Interviewer: The target is an ACT domain-containing protein from Pseudonocardia: MTAALLPAPTAPDVPEMPDHMSVTVAVTGGLDGVQRVVTLLRGRGYPVRGLTADLADDDTGALGVRLPLTAEEAELLVARLHRLPAVLHATVG

The starting antibody Fv, numbered sequentially along each chain, is: VH: QVQLVQSGAEVKKPGASVKVSCKAFGYTFTDSYIHWVRQAPGQGLEWVGWIEPESGDTNYAQKFQGRVTMTRDTSISTAYMELSRLRSDDTAVYYCARGKYYSGFFSIWGQGTMVTVSS VL: DIQMTQSPSSVSASVGDRVTIACRASESVDNEVNWYQQRPGKAPQLLIYAVSFLRSGVPSRFSGSGSGTDFTLTINSLQPEDFATYYCQQNNGWPSTFGGGTKLEIK

The predicted pose of the binder on its target:
């Protein structure tokens, strides 16, 4: 019986702020990895609206970044993040 | 739809000042920096400076410090560049260009304003 | 300031040719290099950002490559509308600076 407790979320079931998107970033180096991502965001003047970090894993952290970007701007941010040595991967979503 | 429209050509004498306008259409004016770039006849592109429209903060290339003033009027979505103590080597087409600070590229350009400085 | 040196300053080529334009930065600019095309009497137009990303609507015959200090713009199978002047621009250090330009002329 696969009656899910919830059906798969349909877009856009939860409107938040207009023009906001999430970027998920996996880092190494604990807080040092987080610091390098934050330094990039701050140094480029990105309009960050939300930032979360989960460092419970040993040497791997997960960051969520919420900000209002267009698709082209998001592509650029992901490309910049992938250039950081501490970043394992970054994706929109 | 998104565009920057500049004021018309100017002819000036050495020692005068010129003020070029750049009106933005089709986007929220305060969301992007306005850059000014000039091009002397037959020459390359030279960055003059930027203005951040919300705050009015500016940054000028060292070559223009003391001679250039960039302002804006957010109520009419218009940026201005004023260059004083004009010399013949200030003869150029002056462009405004839109660029978000974090992007670093100039996605939309005005049509250019020819400023001619001659005696 | 970071100097951007373009070479050659001009090139003559025929329709169908492959053309490569070089841009060298005086210090590392990471992957923060953009390319613009300027047709005579017109404002520059963005072609490529972040070294190799084509702006929407730019034909696939344009490509960019490089990193650090050495960058190239390549036009494969040159078309008549490609005869223009091309500029590189770095955006890694303040102030942002342009190369001197490369004029692409019909042979």
């Amino acid at each position: 019986m696969t009656a899910a407790l919830l059906p798969a979320p349909t877009a856009p079931d939860v409107p938040e702020m207009p023009d906001h998107m999430s970027v998920t970033v996996a880092v190494t180096g604990g807080l040092d990895g987080v610091q390098r991502v934050v330094t990039l965001l701050r140094g480029r003047g990105y309009p960050v609206r939300g930032l979360t970090a989960d460092l419970a894993d040993d040497d791997t952290g997960a960051l969520g970044v919420r900000l209002p970007l267009t698709a082209e701007e998001a592509e650029l941010l992901v490309a910049r993040l992938h250039r950081l040595p501490a970043v394992l991967h970054a994706t929109v979503g | 739809q998104v565009q920057l429209v500049q004021s018309g050509a100017e002819v000036k004498k050495p020692g005068a000042s010129v003020k070029v306008s750049c009106k933005a259409f089709g986007y929220t004016f305060t969301d992007s920096y306005i850059h000014w770039v000039r091009q002397a006849p037959g020459q390359g592109l030279e960055w003059v400076g930027w203005i951040e429209p919300e705050s009015g903060d500016t940054n000028y290339a060292q070559k223009f410090q003391g001679r250039v003033t960039m302002t804006r009027d957010t109520s009419i979505s218009t940026a201005y560049m004023e260059l004083s103590r004009l010399r013949s080597d200030d003869t150029a087409v002056y462009y405004c260009a839109r660029g978000k600070y974090y992007s670093g590229f100039f996605s939309i350009w005005g049509q250019g304003t020819m400023v001619t400085v001659s005696s | 300031d970071i100097q951007m040196t373009q070479s050659p300053s001009s090139v003559s080529a025929s329709v169908g040719d492959r053309v490569t334009i070089a841009c060298r930065a005086s210090e590392s600019v990471d992957n923060e290099v953009n390319w613009y095309q300027q047709r005579p009497g017109k404002a520059p137009q963005l072609l490529i950002y972040a070294v190799s990303f084509l702006r929407s609507g730019v034909p696939s015959r344009f490509s960019g490559s490089g990193s650090g200090t050495d960058f190239t713009l390549t036009i494969n199978s040159l078309q008549p509308e490609d005869f223009a002047t091309y500029y590189c621009q770095q955006n890694n250090g303040w102030p942002s600076t342009f190369g001197g330009g490369t004029k692409l002329e019909i042979k």

All structures and outcomes here are computed predictions, untested by experiment.

What does H:Y102F do?

Designer: In CDR-H3, H:Tyr102 lies against target residues Arg44, Gly45, Tyr46, Pro47, Leu69 and Glu73, hydrogen bonding to the last. Predicted binding is stronger with phenylalanine, and this mutant becomes the incumbent. It loses that bond and the Gly45 contact but keeps the rest, including a backbone bond to target Arg80. The partly nonpolar pocket probably prefers a ring without a hydroxyl.

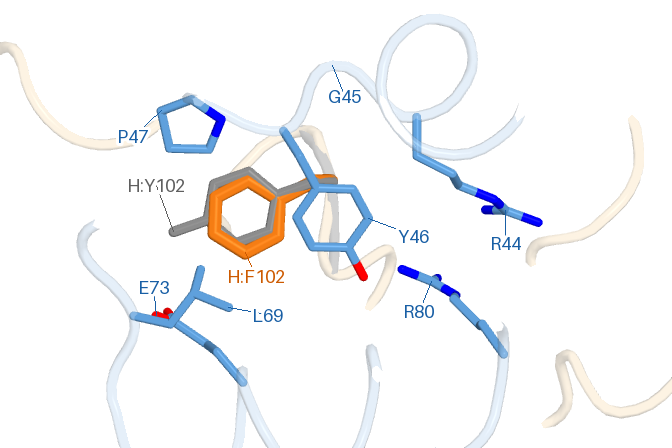
H:Y102F, with the old side chain gray, the new one orange, and target residues including Tyr46, Pro47 and Glu73 blue. Each close-up shows one of several predicted models, with close polar atoms joined by dashes; the text follows the consensus of the predictions, so the two can differ.

Interviewer: And H:F102P, replacing the ring in that pocket?

Designer: Predicted binding is far weaker, and no reliable pose emerges. Proline removes the aromatic surface and restricts the backbone, and either change could unseat the loop.

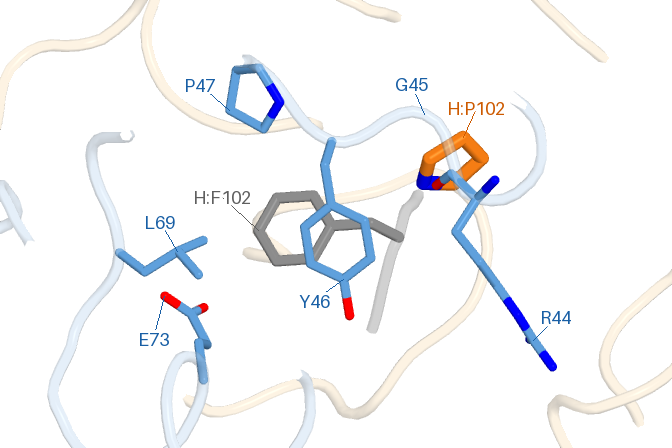
H:F102P beside target Arg44, Tyr46, Pro47 and Leu69.

Interviewer: What about L:R55K in CDR-L2?

Designer: L:Arg55 only grazes target Glu72. The calculation is about indifferent, so the incumbent stays. Lysine forms a salt bridge with Glu72, and L:Asn31 gains a hydrogen bond to target Arg83, but these may barely repay the cost of displacing water.

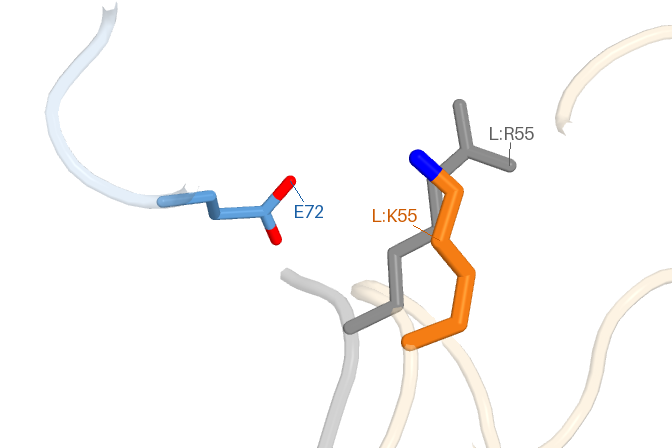
L:R55K beside target Glu72.

Interviewer: How does H:S103N + L:F53L fare?

Designer: H:Ser103 makes a backbone hydrogen bond to target Arg80, while L:Phe53 rests on target Glu75 and Ala79. The pair is disfavored by the calculation. Asparagine adds a bond to target Glu73, leucine touches only Glu75, and the pose shifts, with L:Asp30 losing its salt bridge to target Arg83. Neither mutation can be blamed alone.

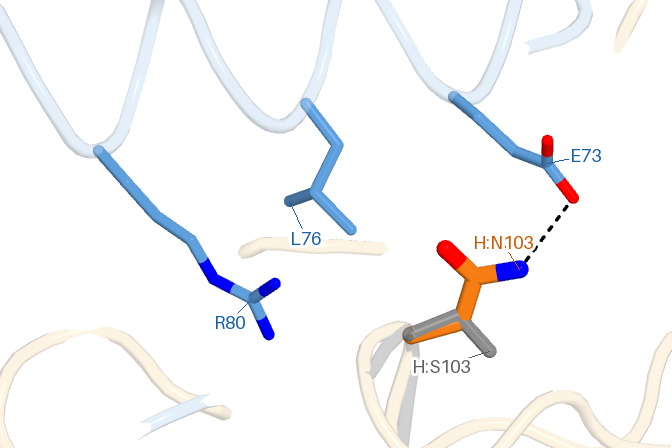
H:S103N near target Glu73, Leu76 and Arg80, with the old binder overlaid on the new pose.

Interviewer: And L:E32D + L:S56T?

Designer: In CDR-L1, L:Glu32 lies along target Arg44 and forms salt bridges with it and Arg80. L:Ser56 has a backbone bond to target Glu72. This mutant is far inferior by the score. Threonine adds a Glu72 bond and aspartate keeps both bridges, but its packing against Arg44 disappears, as do backbone bonds from H:Ser103 to Arg80 and L:Asn91 to Arg44. The shorter acid may be responsible, though it is not isolated.

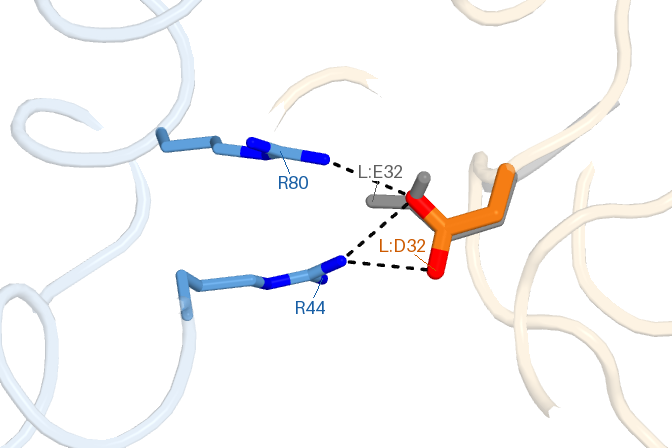
L:E32D near target Arg44 and Arg80, with the old binder overlaid on the new pose.

Interviewer: What comes of L:S56R?

Designer: The serine offers just that backbone bond to target Glu72. Predicted binding is essentially unchanged, and serine stays. Arginine preserves the bond, which probably depends little on the side chain.

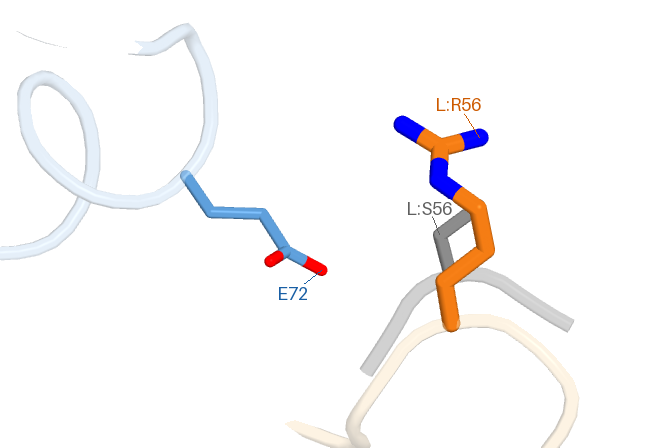
L:S56R beside target Glu72.

Interviewer: And L:N31V?

Designer: L:Asn31 leans on target Arg83. Valine is predicted to weaken binding. It still touches Arg83, and L:Asp30 now packs there too, so the contacts do not explain the decline.

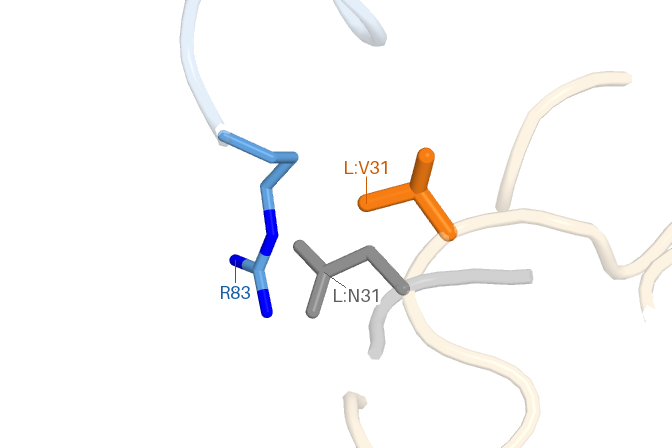
L:N31V beside target Arg83.

Interviewer: What about H:F105W + L:Y49G?

Designer: H:Phe105 brushes target Leu76, while the framework residue L:Tyr49 covers target Glu72 and Leu76 and hydrogen bonds to Glu75. By the model, this mutant is less likely to bind. Tryptophan settles against Leu76, but glycine makes no lasting contact. The pose moves, gaining some contacts while losing others to target Arg44 and Arg83. Removing the tyrosine plausibly costs support, although the two effects cannot be separated.

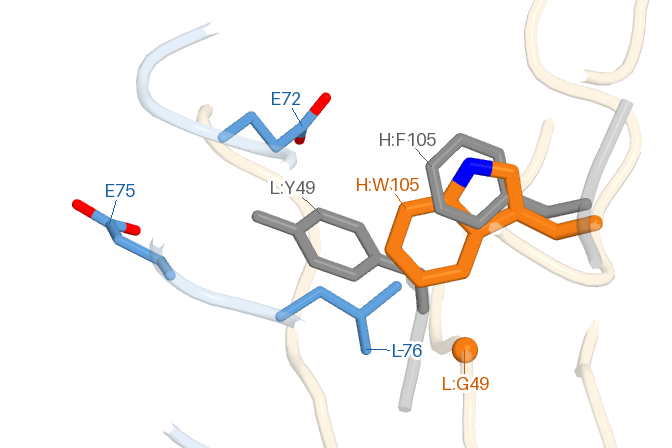
H:F105W + L:Y49G beside target Glu72, Glu75 and Leu76.

Interviewer: How does L:N31D do?

Designer: Again the asparagine starts against target Arg83. Predicted binding is much weaker. Aspartate forms salt bridges with target Arg44, Arg80 and Arg83, yet the binder shifts, losing the packing of L:Glu32 and the backbone bonds of H:Ser103 and L:Asn91. An extra acid may draw the arginines out of a better arrangement.

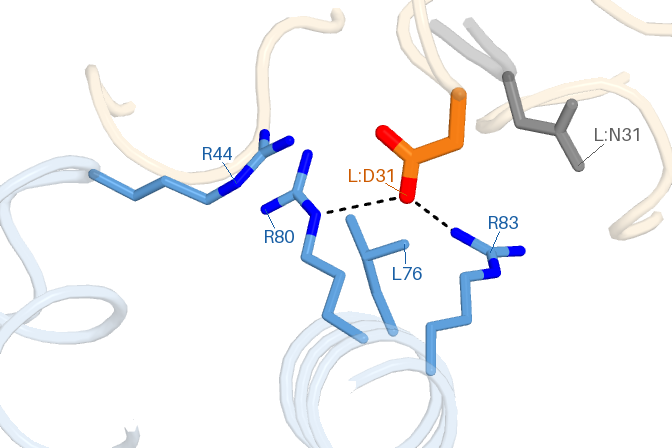
L:N31D near target Arg44, Arg80 and Arg83, with the old binder overlaid on the new pose.

Interviewer: And H:F102I + L:S56Y?

Designer: H:Phe102 fills the pocket around target Tyr46, Pro47 and Leu69, and L:Ser56 bonds to target Glu72. The calculation strongly disfavors the pair and cannot place the binder with confidence. Since L:Ser56 tolerates arginine, I suspect the lost ring, but the tyrosine could contribute.

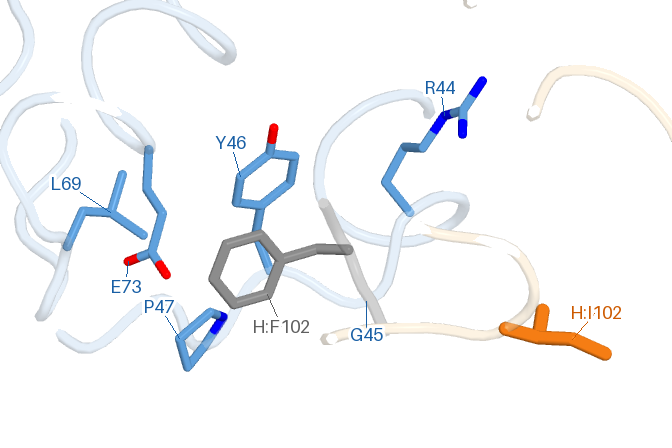
H:F102I near target Tyr46, Pro47 and Leu69, with the mutant overlaid on the earlier pose.

Interviewer: What happens with H:K100R + L:N31I?

Designer: H:Lys100 lies against target Glu73 in a salt bridge, and L:Asn31 touches target Arg83. This mutant is superior by the score and becomes the incumbent. Arginine keeps the bridge and adds a hydrogen bond to the backbone of target Pro68. Isoleucine spreads across target Ala79, Arg80 and Arg83, perhaps reaching nonpolar surface that the shorter valine misses. Either mutation, or both, could supply the gain.

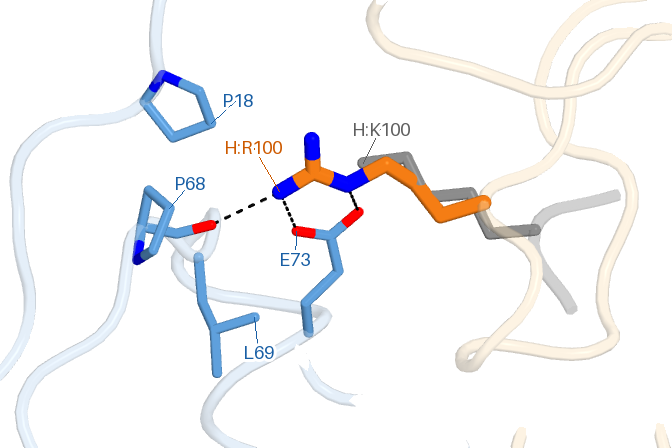
H:K100R beside target Pro68, Leu69 and Glu73.

Interviewer: And L:E32T?

Designer: L:Glu32 pairs with target Arg44 and Arg80. Threonine is predicted to weaken binding greatly. It scarcely reaches Arg80, both bridges vanish, and the altered pose sheds contacts with target Glu72 and Leu76. Together with the aspartate mutant, this suggests that both charge and length matter here.

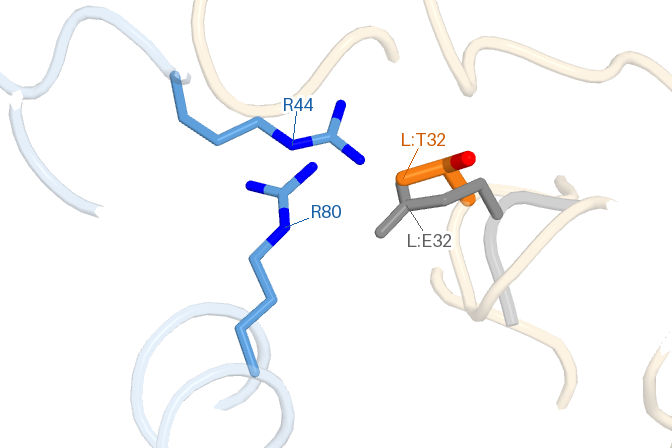
L:E32T near target Arg44 and Arg80, with the old binder overlaid on the new pose.

Interviewer: What about L:D30Q + L:I31E?

Designer: L:Asp30 has a salt bridge to target Arg83, and L:Ile31 covers target Ala79, Arg80 and Arg83. The model makes this mutant far less likely to bind. The new glutamate and L:Glu32 both pair with Arg83, but glutamine hardly meets it and the isoleucine's broad packing is gone. Relocated charge apparently cannot replace what the two original residues provide.

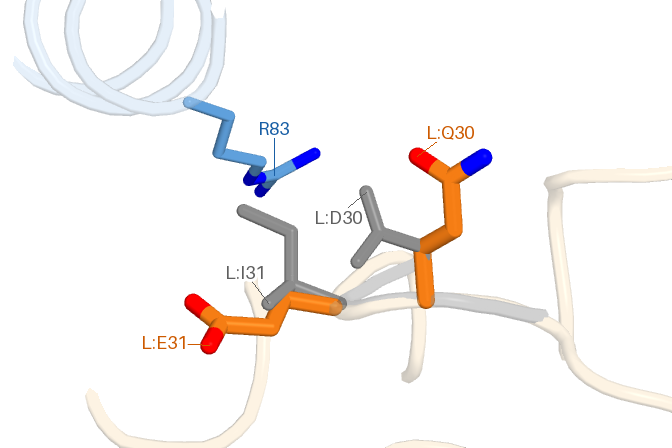
L:D30Q + L:I31E near target Arg83, with the old binder overlaid on the new pose.

Interviewer: And H:S103F + H:F105M?

Designer: H:Ser103 has its backbone bond to target Arg80, and H:Phe105 sits on target Leu76. The pair is inferior by the score. Both interactions disappear, the binder moves, and H:Phe102 loses touch with target Leu69. Added bulk at one position or a missing ring at the other may disturb CDR-H3.

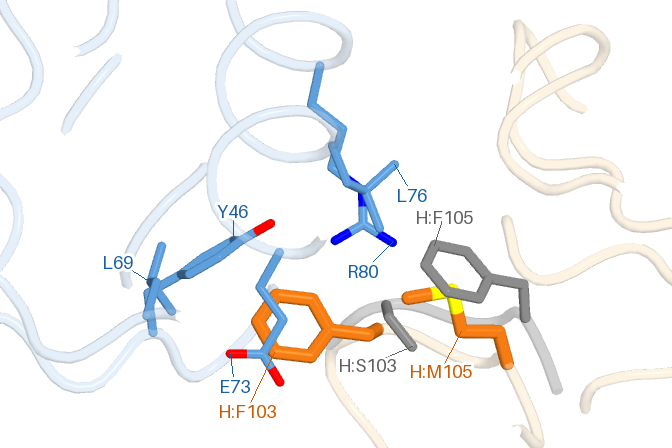
H:S103F + H:F105M beside target Leu69, Leu76 and Arg80.

Interviewer: How about H:S103D?

Designer: The serine's contact is that same bond to target Arg80. The mutant comes out about level in the calculation, so the incumbent stands. Aspartate keeps the bond and packs against target Glu73 despite their like charges, while two light-chain contacts with target Arg44 lapse. Gains and losses may cancel.

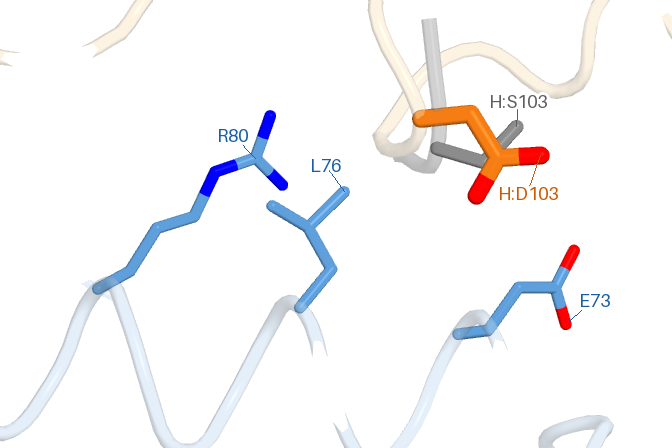
H:S103D beside target Glu73, Leu76 and Arg80.

Interviewer: And L:F53L alone?

Designer: L:Phe53 rests on target Glu75 and Ala79. Leucine is favored by the calculation and is carried forward. It touches only Glu75, so the contacts offer no clear reason. The result casts suspicion on H:S103N in the earlier pairing, although the incumbent has changed since.

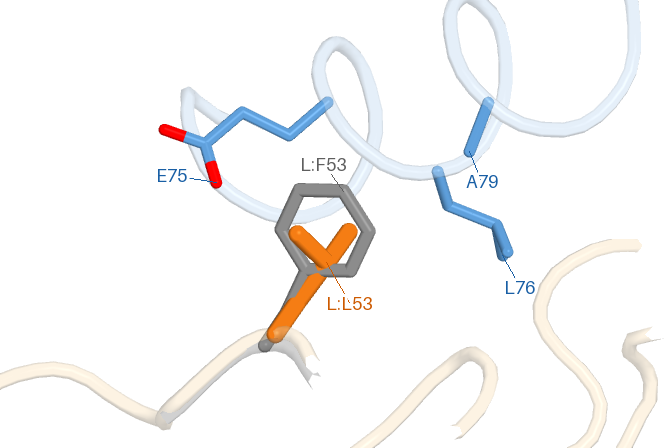
L:F53L beside target Glu75, Leu76 and Ala79.

Interviewer: Which design is best overall?

Designer: It carries H:K100R + H:Y102F + L:N31I + L:F53L, with a confidently modelled interface and far stronger predicted binding than the start. Its sequence is: VH: QVQLVQSGAEVKKPGASVKVSCKAFGYTFTDSYIHWVRQAPGQGLEWVGWIEPESGDTNYAQKFQGRVTMTRDTSISTAYMELSRLRSDDTAVYYCARGRYFSGFFSIWGQGTMVTVSS VL: DIQMTQSPSSVSASVGDRVTIACRASESVDIEVNWYQQRPGKAPQLLIYAVSLLRSGVPSRFSGSGSGTDFTLTINSLQPEDFATYYCQQNNGWPSTFGGGTKLEIK

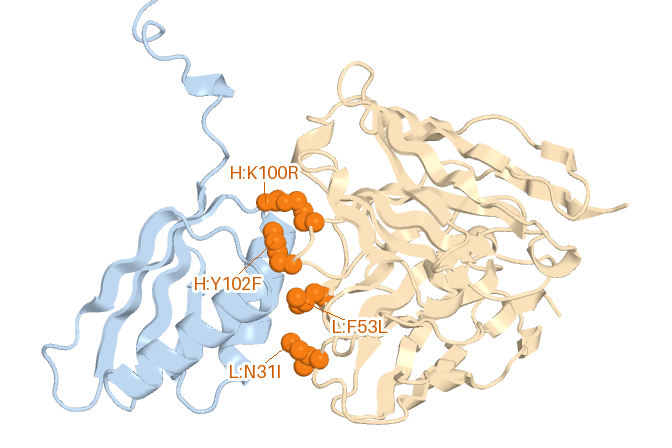
The final complex, with the target pale blue, the binder pale orange and the mutated side chains as orange spheres.

Interviewer: What does this target want from a binder?

Designer: The predictions favor an aromatic anchor without a hydroxyl, H:Phe102, against target Tyr46, Pro47 and Leu69, and a long acid, L:Glu32, linking target Arg44 and Arg80. As a pair, they favor H:Arg100, reaching target Glu73 and Pro68, and the nonpolar L:Ile31, lying along the target helix. The preferred design also keeps the acid L:Asp30 on target Arg83 and the rings of H:Phe105 and L:Tyr49 over target Leu76, with the smaller L:Leu53 against target Glu75. L:Arg55, L:Ser56 and H:Ser103 each tolerate a substitution without benefit.

The predictions argue against removing the anchor ring, shortening L:Glu32, or putting valine or an acid in place of L:Ile31. Extra salt bridges alone are a poor guide, and every mutant that shifts the pose is predicted to bind more weakly.